Engineer: The target is a DNA binding HTH domain-containing protein from a Gammaproteobacteria bacterium: MSKVVPPVPTVAEFPINFKQSVQDYEVGLIKNALAASQFNQKKTAEALGVTYHQLRGLLKKYDLLDND

The starting nanobody, numbered sequentially along its chain, is: QVQLQESGGGLVQAGGSLRLSCAASGSSISGKISGWYRQAPGKQRELVAAIFGRDSTLYANSVKGRFTISRDNAANTVYLQMNSLKPEDTAVYYCNVLIPEGEYYSRVYWGQGTQVTVSS

Here is the predicted structure of the unmutated complex.
Amino acid sequence: MSKVVPPVPTVAEFPINFKQSVQDYEVGLIKNALAASQFNQKKTAEALGVTYHQLRGLLKKYDLLDND
Amino acid sequence: QVQLQESGGGLVQAGGSLRLSCAASGSSISGKISGWYRQAPGKQRELVAAIFGRDSTLYANSVKGRFTISRDNAANTVYLQMNSLKPEDTAVYYCNVLIPEGEYYSRVYWGQGTQVTVSS
């Protein structure tokens, strides 16, 4: 059984950086989907429910793929 | 022609250590997504560790705390340091790298694998 995604921070964990927290979660999903797909980007996009072009945009946004 | 060559496998006693190397030629691996996967007889190839841009990493739960992925950009080589080895780690270990090929495509390259055997 897959581990449930961690819940949002408790009251004692605030304040947080909202934008950074959402970005960290997105990055985590992308990394795990890539690894599960053995880095095949089309399969990764399918696993995430996004288009290939959307995935490539996310990879560039988060510096997960060398742009040159 | 991109080629990956693994080395550093062998026979080791449980509790021992090995360091695997994946030397790349034909393209730079600096900043590129790279990983180590392993396949035991009768099993599917599974993730061991991955390294991404900005050297962020991901590990399989079964190896967390025992294995470390790293790279040396000057040597164009990815490493897997394996400590506290267990018989369950016995497998062929493969490295792979995602390399851009043109504006719109990337290709995954694989090495031929190196055998790691951990005896009890």
């Amino acid at each position: 059984m897959s581990k449930v995604v961690p819940p949002v921070p408790t009251v004692a964990e605030f304040p947080i950086n909202f934008k950074q927290s959402v970005q960290d979660y997105e990055v985590g999903l992308i990394k795990n989907a890539l690894a599960a797909s053995q880095f095949n980007q089309k399969k990764t996009a399918e696993a995430l429910g996004v288009t290939y072009h959307q995935l490539r945009g996310l990879l560039k946004k988060y510096d997960l793929l060398d742009n040159d | 022609q991109v080629q990956l060559q693994e080395s550093g496998g062998g026979l080791v006693q449980a509790g021992g250590s090995l360091r695997l190397s994946c030397a790349a030629s034909g393209s730079s691996i600096s900043g590129k997504i790279s990983g180590w996967y392993r396949q035991a007889p009768g099993k599917q190839r599974e993730l061991v560790a991955a390294i991404f841009g900005r050297d962020s990493t991901l590990y399989a739960n079964s190896v967390k705390g025992r294995f470390t992925i790293s790279r040396d950009n000057a040597a164009n080589t990815v490493y897997l340091q394996m400590n506290s080895l267990k018989p369950e780690d016995t497998a062929v270990y493969y490295c792979n790298v995602l390399i851009p090929e043109g504006e719109y495509y990337s290709r995954v390259y694989w090495g031929q694998g190196t055998q790691v055997t951990v005896s009890s």

Analyst: All structures and outcomes here are computed predictions, with no experiment to confirm them.

Engineer: What do the binder mutations S to Y at position 56 and L to I at position 58 do to the strength of the complex?

Analyst: They are predicted to weaken it greatly. Binder S56 hydrogen-bonds to target K31, and binder L58 rests against target K31 and N32. The variant cannot be placed reliably, so its contacts are unknown.

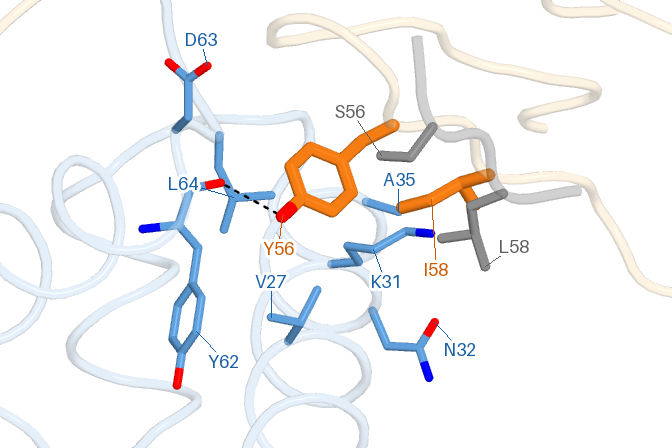
S to Y at position 56 and L to I at position 58 near target K31 and N32, with old side chains gray, new ones orange and target residues blue. Each close-up shows one of several predicted models, with close polar atoms joined by dashes; a bond that most other predictions lack is treated as absent in the text.

Engineer: Do F to W at position 52, R to K at position 54 and T to W at position 57 improve complementarity?

Analyst: No, predicted binding worsens sharply, with no dependable pose. Binder F52 originally sits against target K31, L34 and L64, and binder R54 forms a salt bridge with target D63. The tryptophans may crowd this patch.

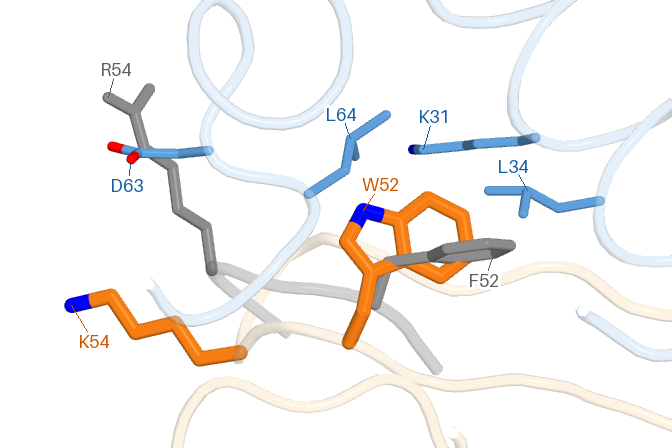
F to W at position 52 and R to K at position 54, overlaid on the earlier pose beside target K31, L34, D63 and L64.

Engineer: How do you rate G to N at position 31, P to N at position 100 and E to F at position 103?

Analyst: They help predicted binding, and this variant becomes the current lead. Binder N100 gains a hydrogen bond to target Q41. Where glutamate only grazes target R56, binder F103 lies against target Y52, H53 and R56, with backbone hydrogen bonds to Y52 and R56. Its ring plausibly suits their flat side-chain groups. Binder position 31 stays peripheral, and no mutation earns sole credit.

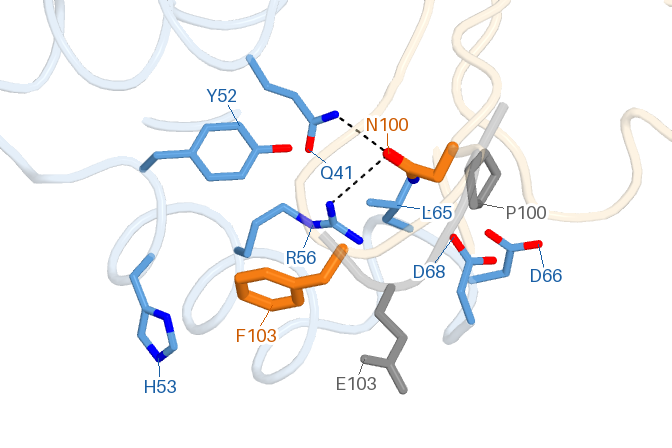
E to F at position 103 and P to N at position 100, with target Q41, Y52, H53 and R56.

Engineer: How do S to A at position 34 and F to E at position 103 alter the interaction?

Analyst: The modelled interaction is diminished relative to the current lead. Binder E103 gains a salt bridge to target K60 but gives up the ring's packing. Binder position 34 skims target F39 either way.

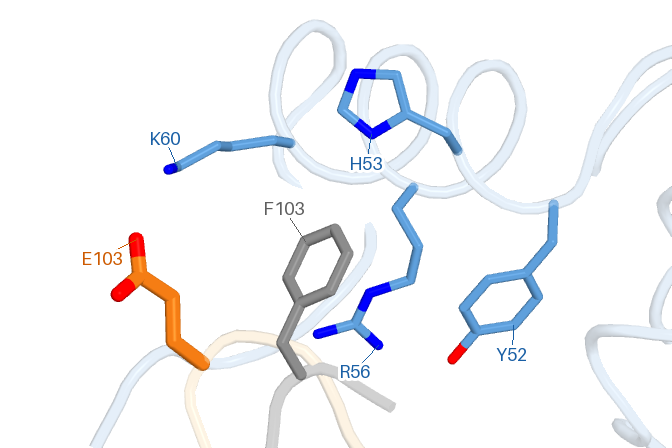
F to E at position 103, with target Y52, H53, R56 and K60.

Engineer: What do S to T at position 30, F to I at position 52 and F to Y at position 103 do to the complex?

Analyst: They weaken it greatly in the prediction. Binder I52 reaches target A35 and F39 but leaves target L64. Binder Y103 keeps only a backbone hydrogen bond to target R56, so an aromatic ring may not be enough.

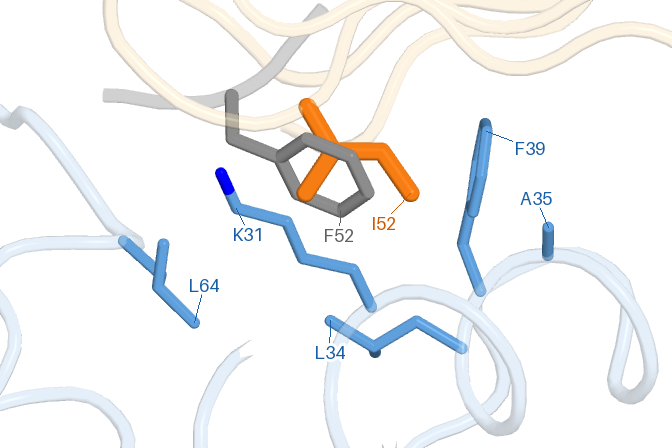
F to I at position 52, with target K31, L34, A35, F39 and L64.

Engineer: Do R to Y at position 54 and Y to R at position 104 improve the fit?

Analyst: No, computed binding is far worse. Binder Y54 still meets target D63 but cannot form a salt bridge, and binder R104 loses the tyrosine's packing against target Y52.

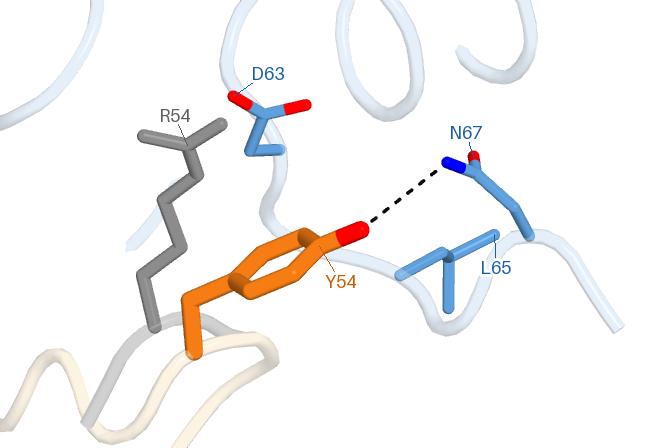
R to Y at position 54, with target D63, L65 and N67.

Engineer: Rate R to T at position 54 with S to G at position 106: helps, hurts or neutral?

Analyst: The pair hurts predicted binding badly. The salt bridge to target D63 disappears, and binder G106 lacks the hydroxyl that bonds to target Q41.

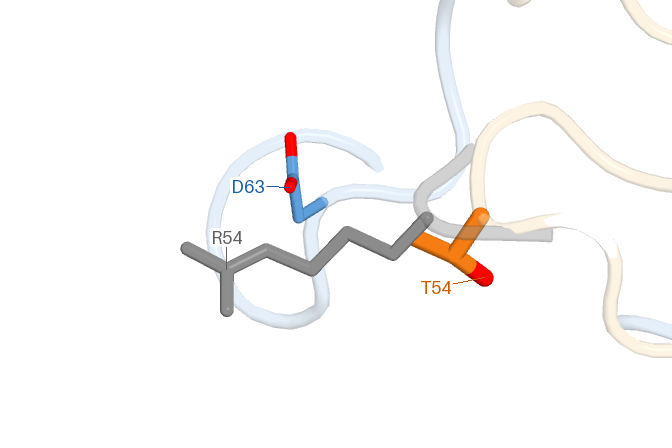
R to T at position 54, with target D63.

Engineer: State how G to S at position 35 and R to H at position 54 alter the interaction.

Analyst: It is predicted to be greatly diminished, with no trustworthy pose. Mostly uncharged histidine may be a poor partner for target D63, or serine may crowd target F39.

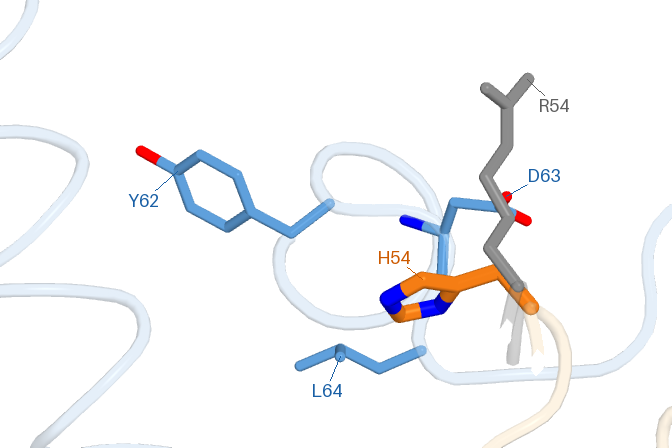
R to H at position 54, with target Y62, D63 and L64.

Engineer: What do K to A at position 32 and F to E at position 103 do to binding strength?

Analyst: Nothing notable is predicted, and the current lead stays. The binder loses its salt bridge to target D66 and the ring's packing. However, binder N31 gains a backbone hydrogen bond with target D66, and binder L98 settles against target F39 and L65, which may compensate.

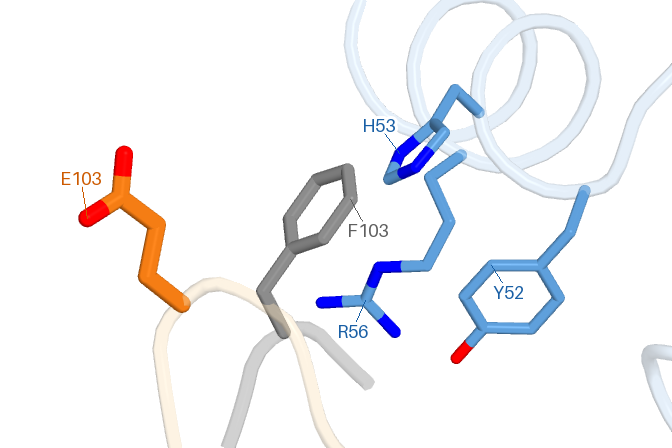
F to E at position 103, with target Y52, H53 and R56.

Engineer: Do S to V at position 34, L to E at position 98 and N to S at position 100 improve complementarity?

Analyst: No, expected binding falls steeply, and the placement is uncertain. Binder L98 and N100 both engage target Q41 in the current lead, so burying a charge or shortening the hydrogen-bonding side chain could be costly.

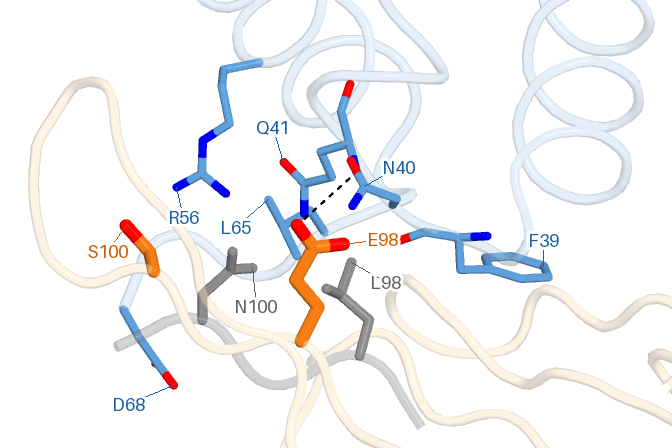
L to E at position 98 and N to S at position 100, with target F39, Q41 and L65.

Engineer: How do you rate S to K at position 30 with E to Y at position 101?

Analyst: They help in the prediction, and both carry forward into the current lead. Direct contacts do not explain it: binder position 30 still only brushes target D66, and 101 has no lasting contact before or after. Binder N31 gains a backbone hydrogen bond with target D66, and the more positive net charge might suit the target's acidic tail.

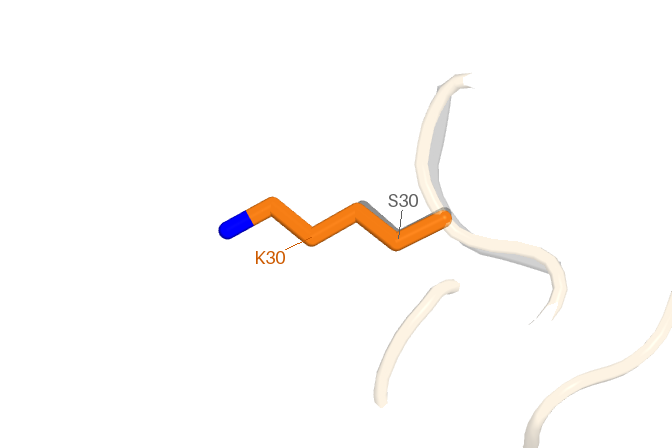
S to K at position 30, with no target residue near enough to draw.

Engineer: How do F to E at position 103, Y to D at position 104 and V to T at position 108 alter the interaction?

Analyst: The computed interaction is much diminished. Binder E103 forms salt bridges with target R56 and K60, but the mutated positions lose their packing against target Y52, H53, R56 and F39. Charge pairing apparently cannot replace it here.

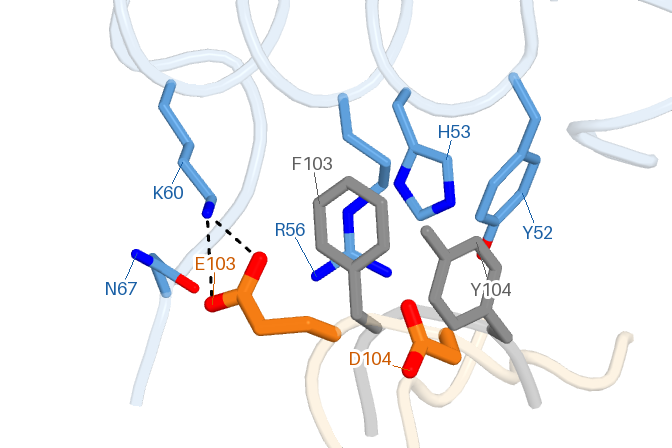
F to E at position 103 and Y to D at position 104, with target Y52, H53, R56 and K60.

Engineer: What do R to M at position 54, T to P at position 57 and Y to L at position 104 do to the complex?

Analyst: They weaken the modelled complex greatly, and the pose shifts. Binder M54 loses touch with target D63, binder P57 drops the backbone hydrogen bond to target K31, and binder L104 only skims target Y52 and R56.

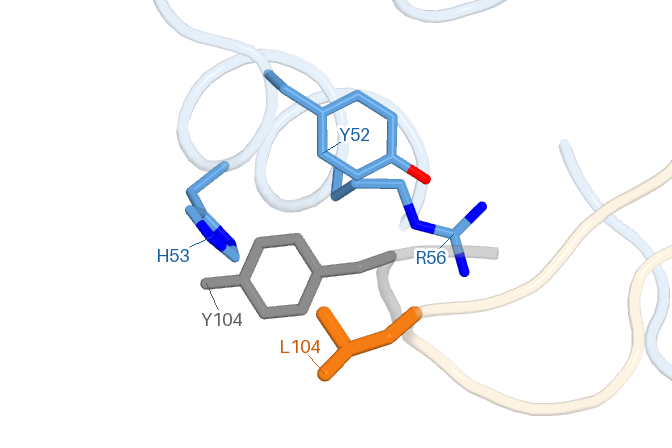
Y to L at position 104, with target Y52, H53 and R56.

Engineer: Do S to N at position 34 and F to W at position 103 improve the fit?

Analyst: No, predicted binding is far worse, and no reliable arrangement emerges. Both side chains grow, perhaps too much for the space beside target F39 or against target Y52, H53 and R56.

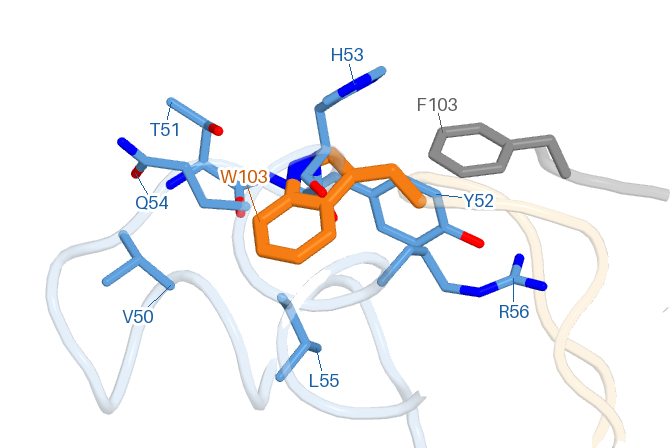
F to W at position 103, overlaid on the earlier pose beside target Y52, H53 and R56.

Engineer: Rate K to G at position 30 with F to V at position 52.

Analyst: They hurt computed binding severely. Binder V52 keeps target K31 but loses target L34 and L64, suggesting it is too small to span that hydrophobic patch. Binder G30 loses a faint contact with target D66.

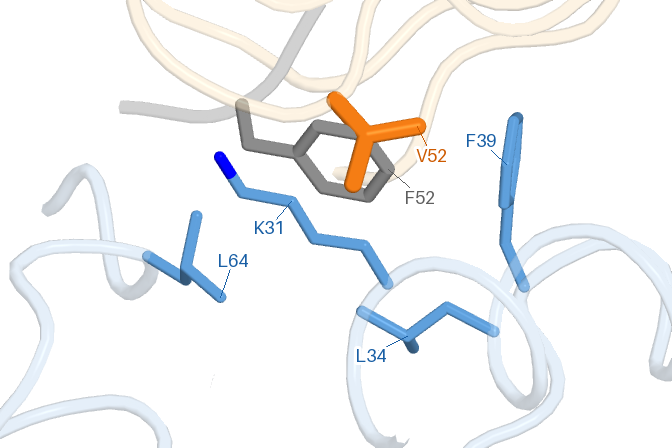
F to V at position 52, with target K31, L34, F39 and L64.

Engineer: State how K to S at position 30, N to P at position 100 and R to E at position 107 alter the interaction.

Analyst: It is diminished in the prediction. Binder P100 trades the hydrogen bond to target Q41 for packing against target L65, and binder F103 loosens from target Y52 and R56. Neither residue at binder position 107 makes steady contact.

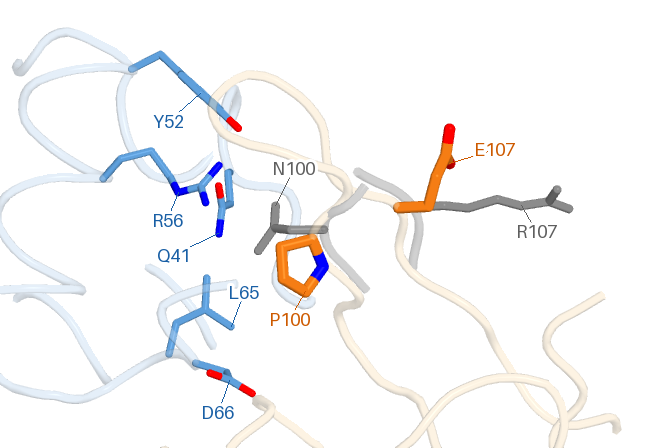
N to P at position 100 and R to E at position 107, with target Q41, Y52, R56 and L65.

Engineer: What do N to V at position 31, N to S at position 96 and Y to F at position 104 do to binding strength?

Analyst: They are expected to weaken it. Backbone bonding at binder position 31 moves from target D66 to N67, and binder K32 loses its salt bridge. Binder S96 still meets target F39, but binder F104 leaves target Y52, hinting that the missing hydroxyl matters.

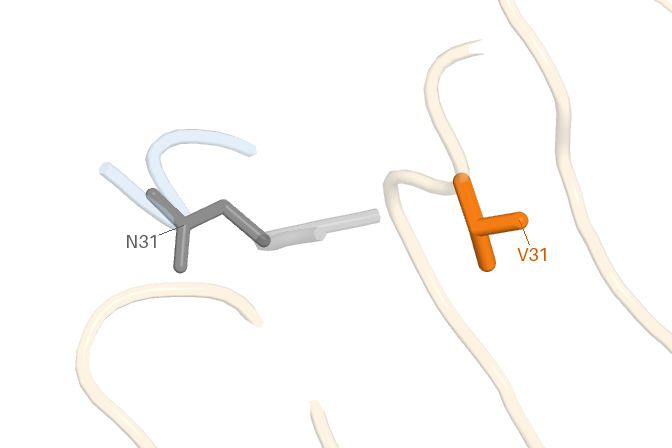
N to V at position 31, with the old binder overlaid on the new pose and no target residue near enough to draw.

Engineer: Do S to A at position 34 and N to I at position 100 improve complementarity?

Analyst: No, modelled binding drops sharply, leaving the pose unresolved. Isoleucine cannot reproduce the asparagine's hydrogen bond to target Q41, though the alanine may contribute too.

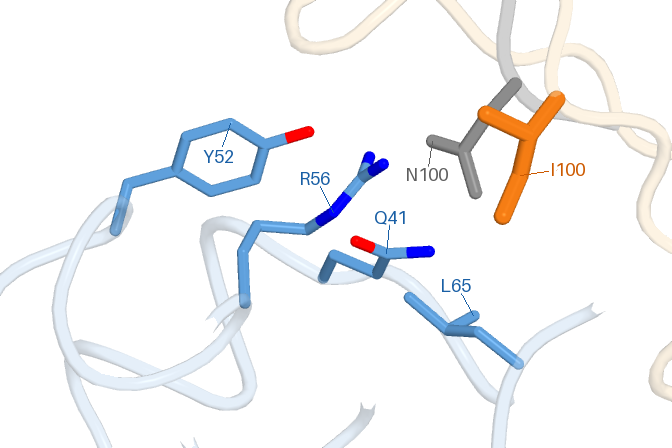
N to I at position 100, with target Q41, Y52, R56 and L65.

Engineer: Do G to Q at position 53 and N to G at position 96 help, hurt or neither?

Analyst: They hurt predicted binding greatly. Binder Q53 contacts target L64 through its side chain, replacing glycine's backbone-to-backbone hydrogen bond, and neighboring binder F52 slips off target L34. Binder G96 gives up most of the contact with target F39.

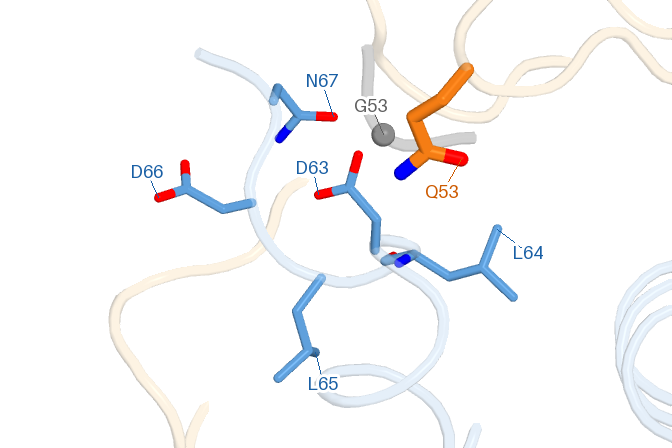
G to Q at position 53, with target D63, L64 and L65.

Engineer: Which design is best overall?

Analyst: The current lead, with a confidently modelled interface and far better predicted binding than the start. It carries the new residues K30, N31, N100, Y101 and F103: QVQLQESGGGLVQAGGSLRLSCAASGSSIKNKISGWYRQAPGKQRELVAAIFGRDSTLYANSVKGRFTISRDNAANTVYLQMNSLKPEDTAVYYCNVLINYGFYYSRVYWGQGTQVTVSS

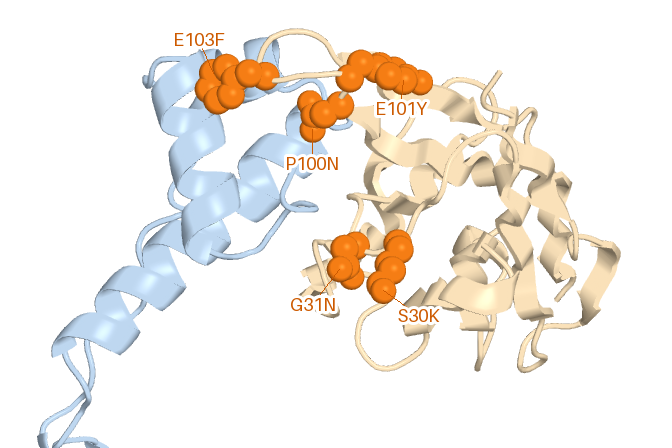
The whole final complex, with the target pale blue, the binder pale orange and side chains that differ from the start as orange spheres.

Engineer: What does this target want from a binder?

Analyst: The predictions favor a largely nonpolar cradle around target F39, formed by binder I33, Y37, A50, N96 and V108. They also favor well-fitted rings: binder F52 against target K31, L34 and L64, binder F103 against target Y52, H53 and R56, and binder Y104 against target Y52.

Among polar contacts, they favor binder N100 and S106 bonding to target Q41, binder S56 and T57 to target K31, and binder G53 and N31 to the backbone of target L64 and D66, respectively. Arginine at binder position 54 seems worth keeping near target D63, although its contact is faint in the best design. The salt bridge from binder K32 may be dispensable.

The predictions disfavor resizing binder F52, enlarging binder S34 or G35, removing partners of target Q41, and broadly exchanging aromatic packing for charge. Every variant combines mutations, so each preference at a single position remains an inference.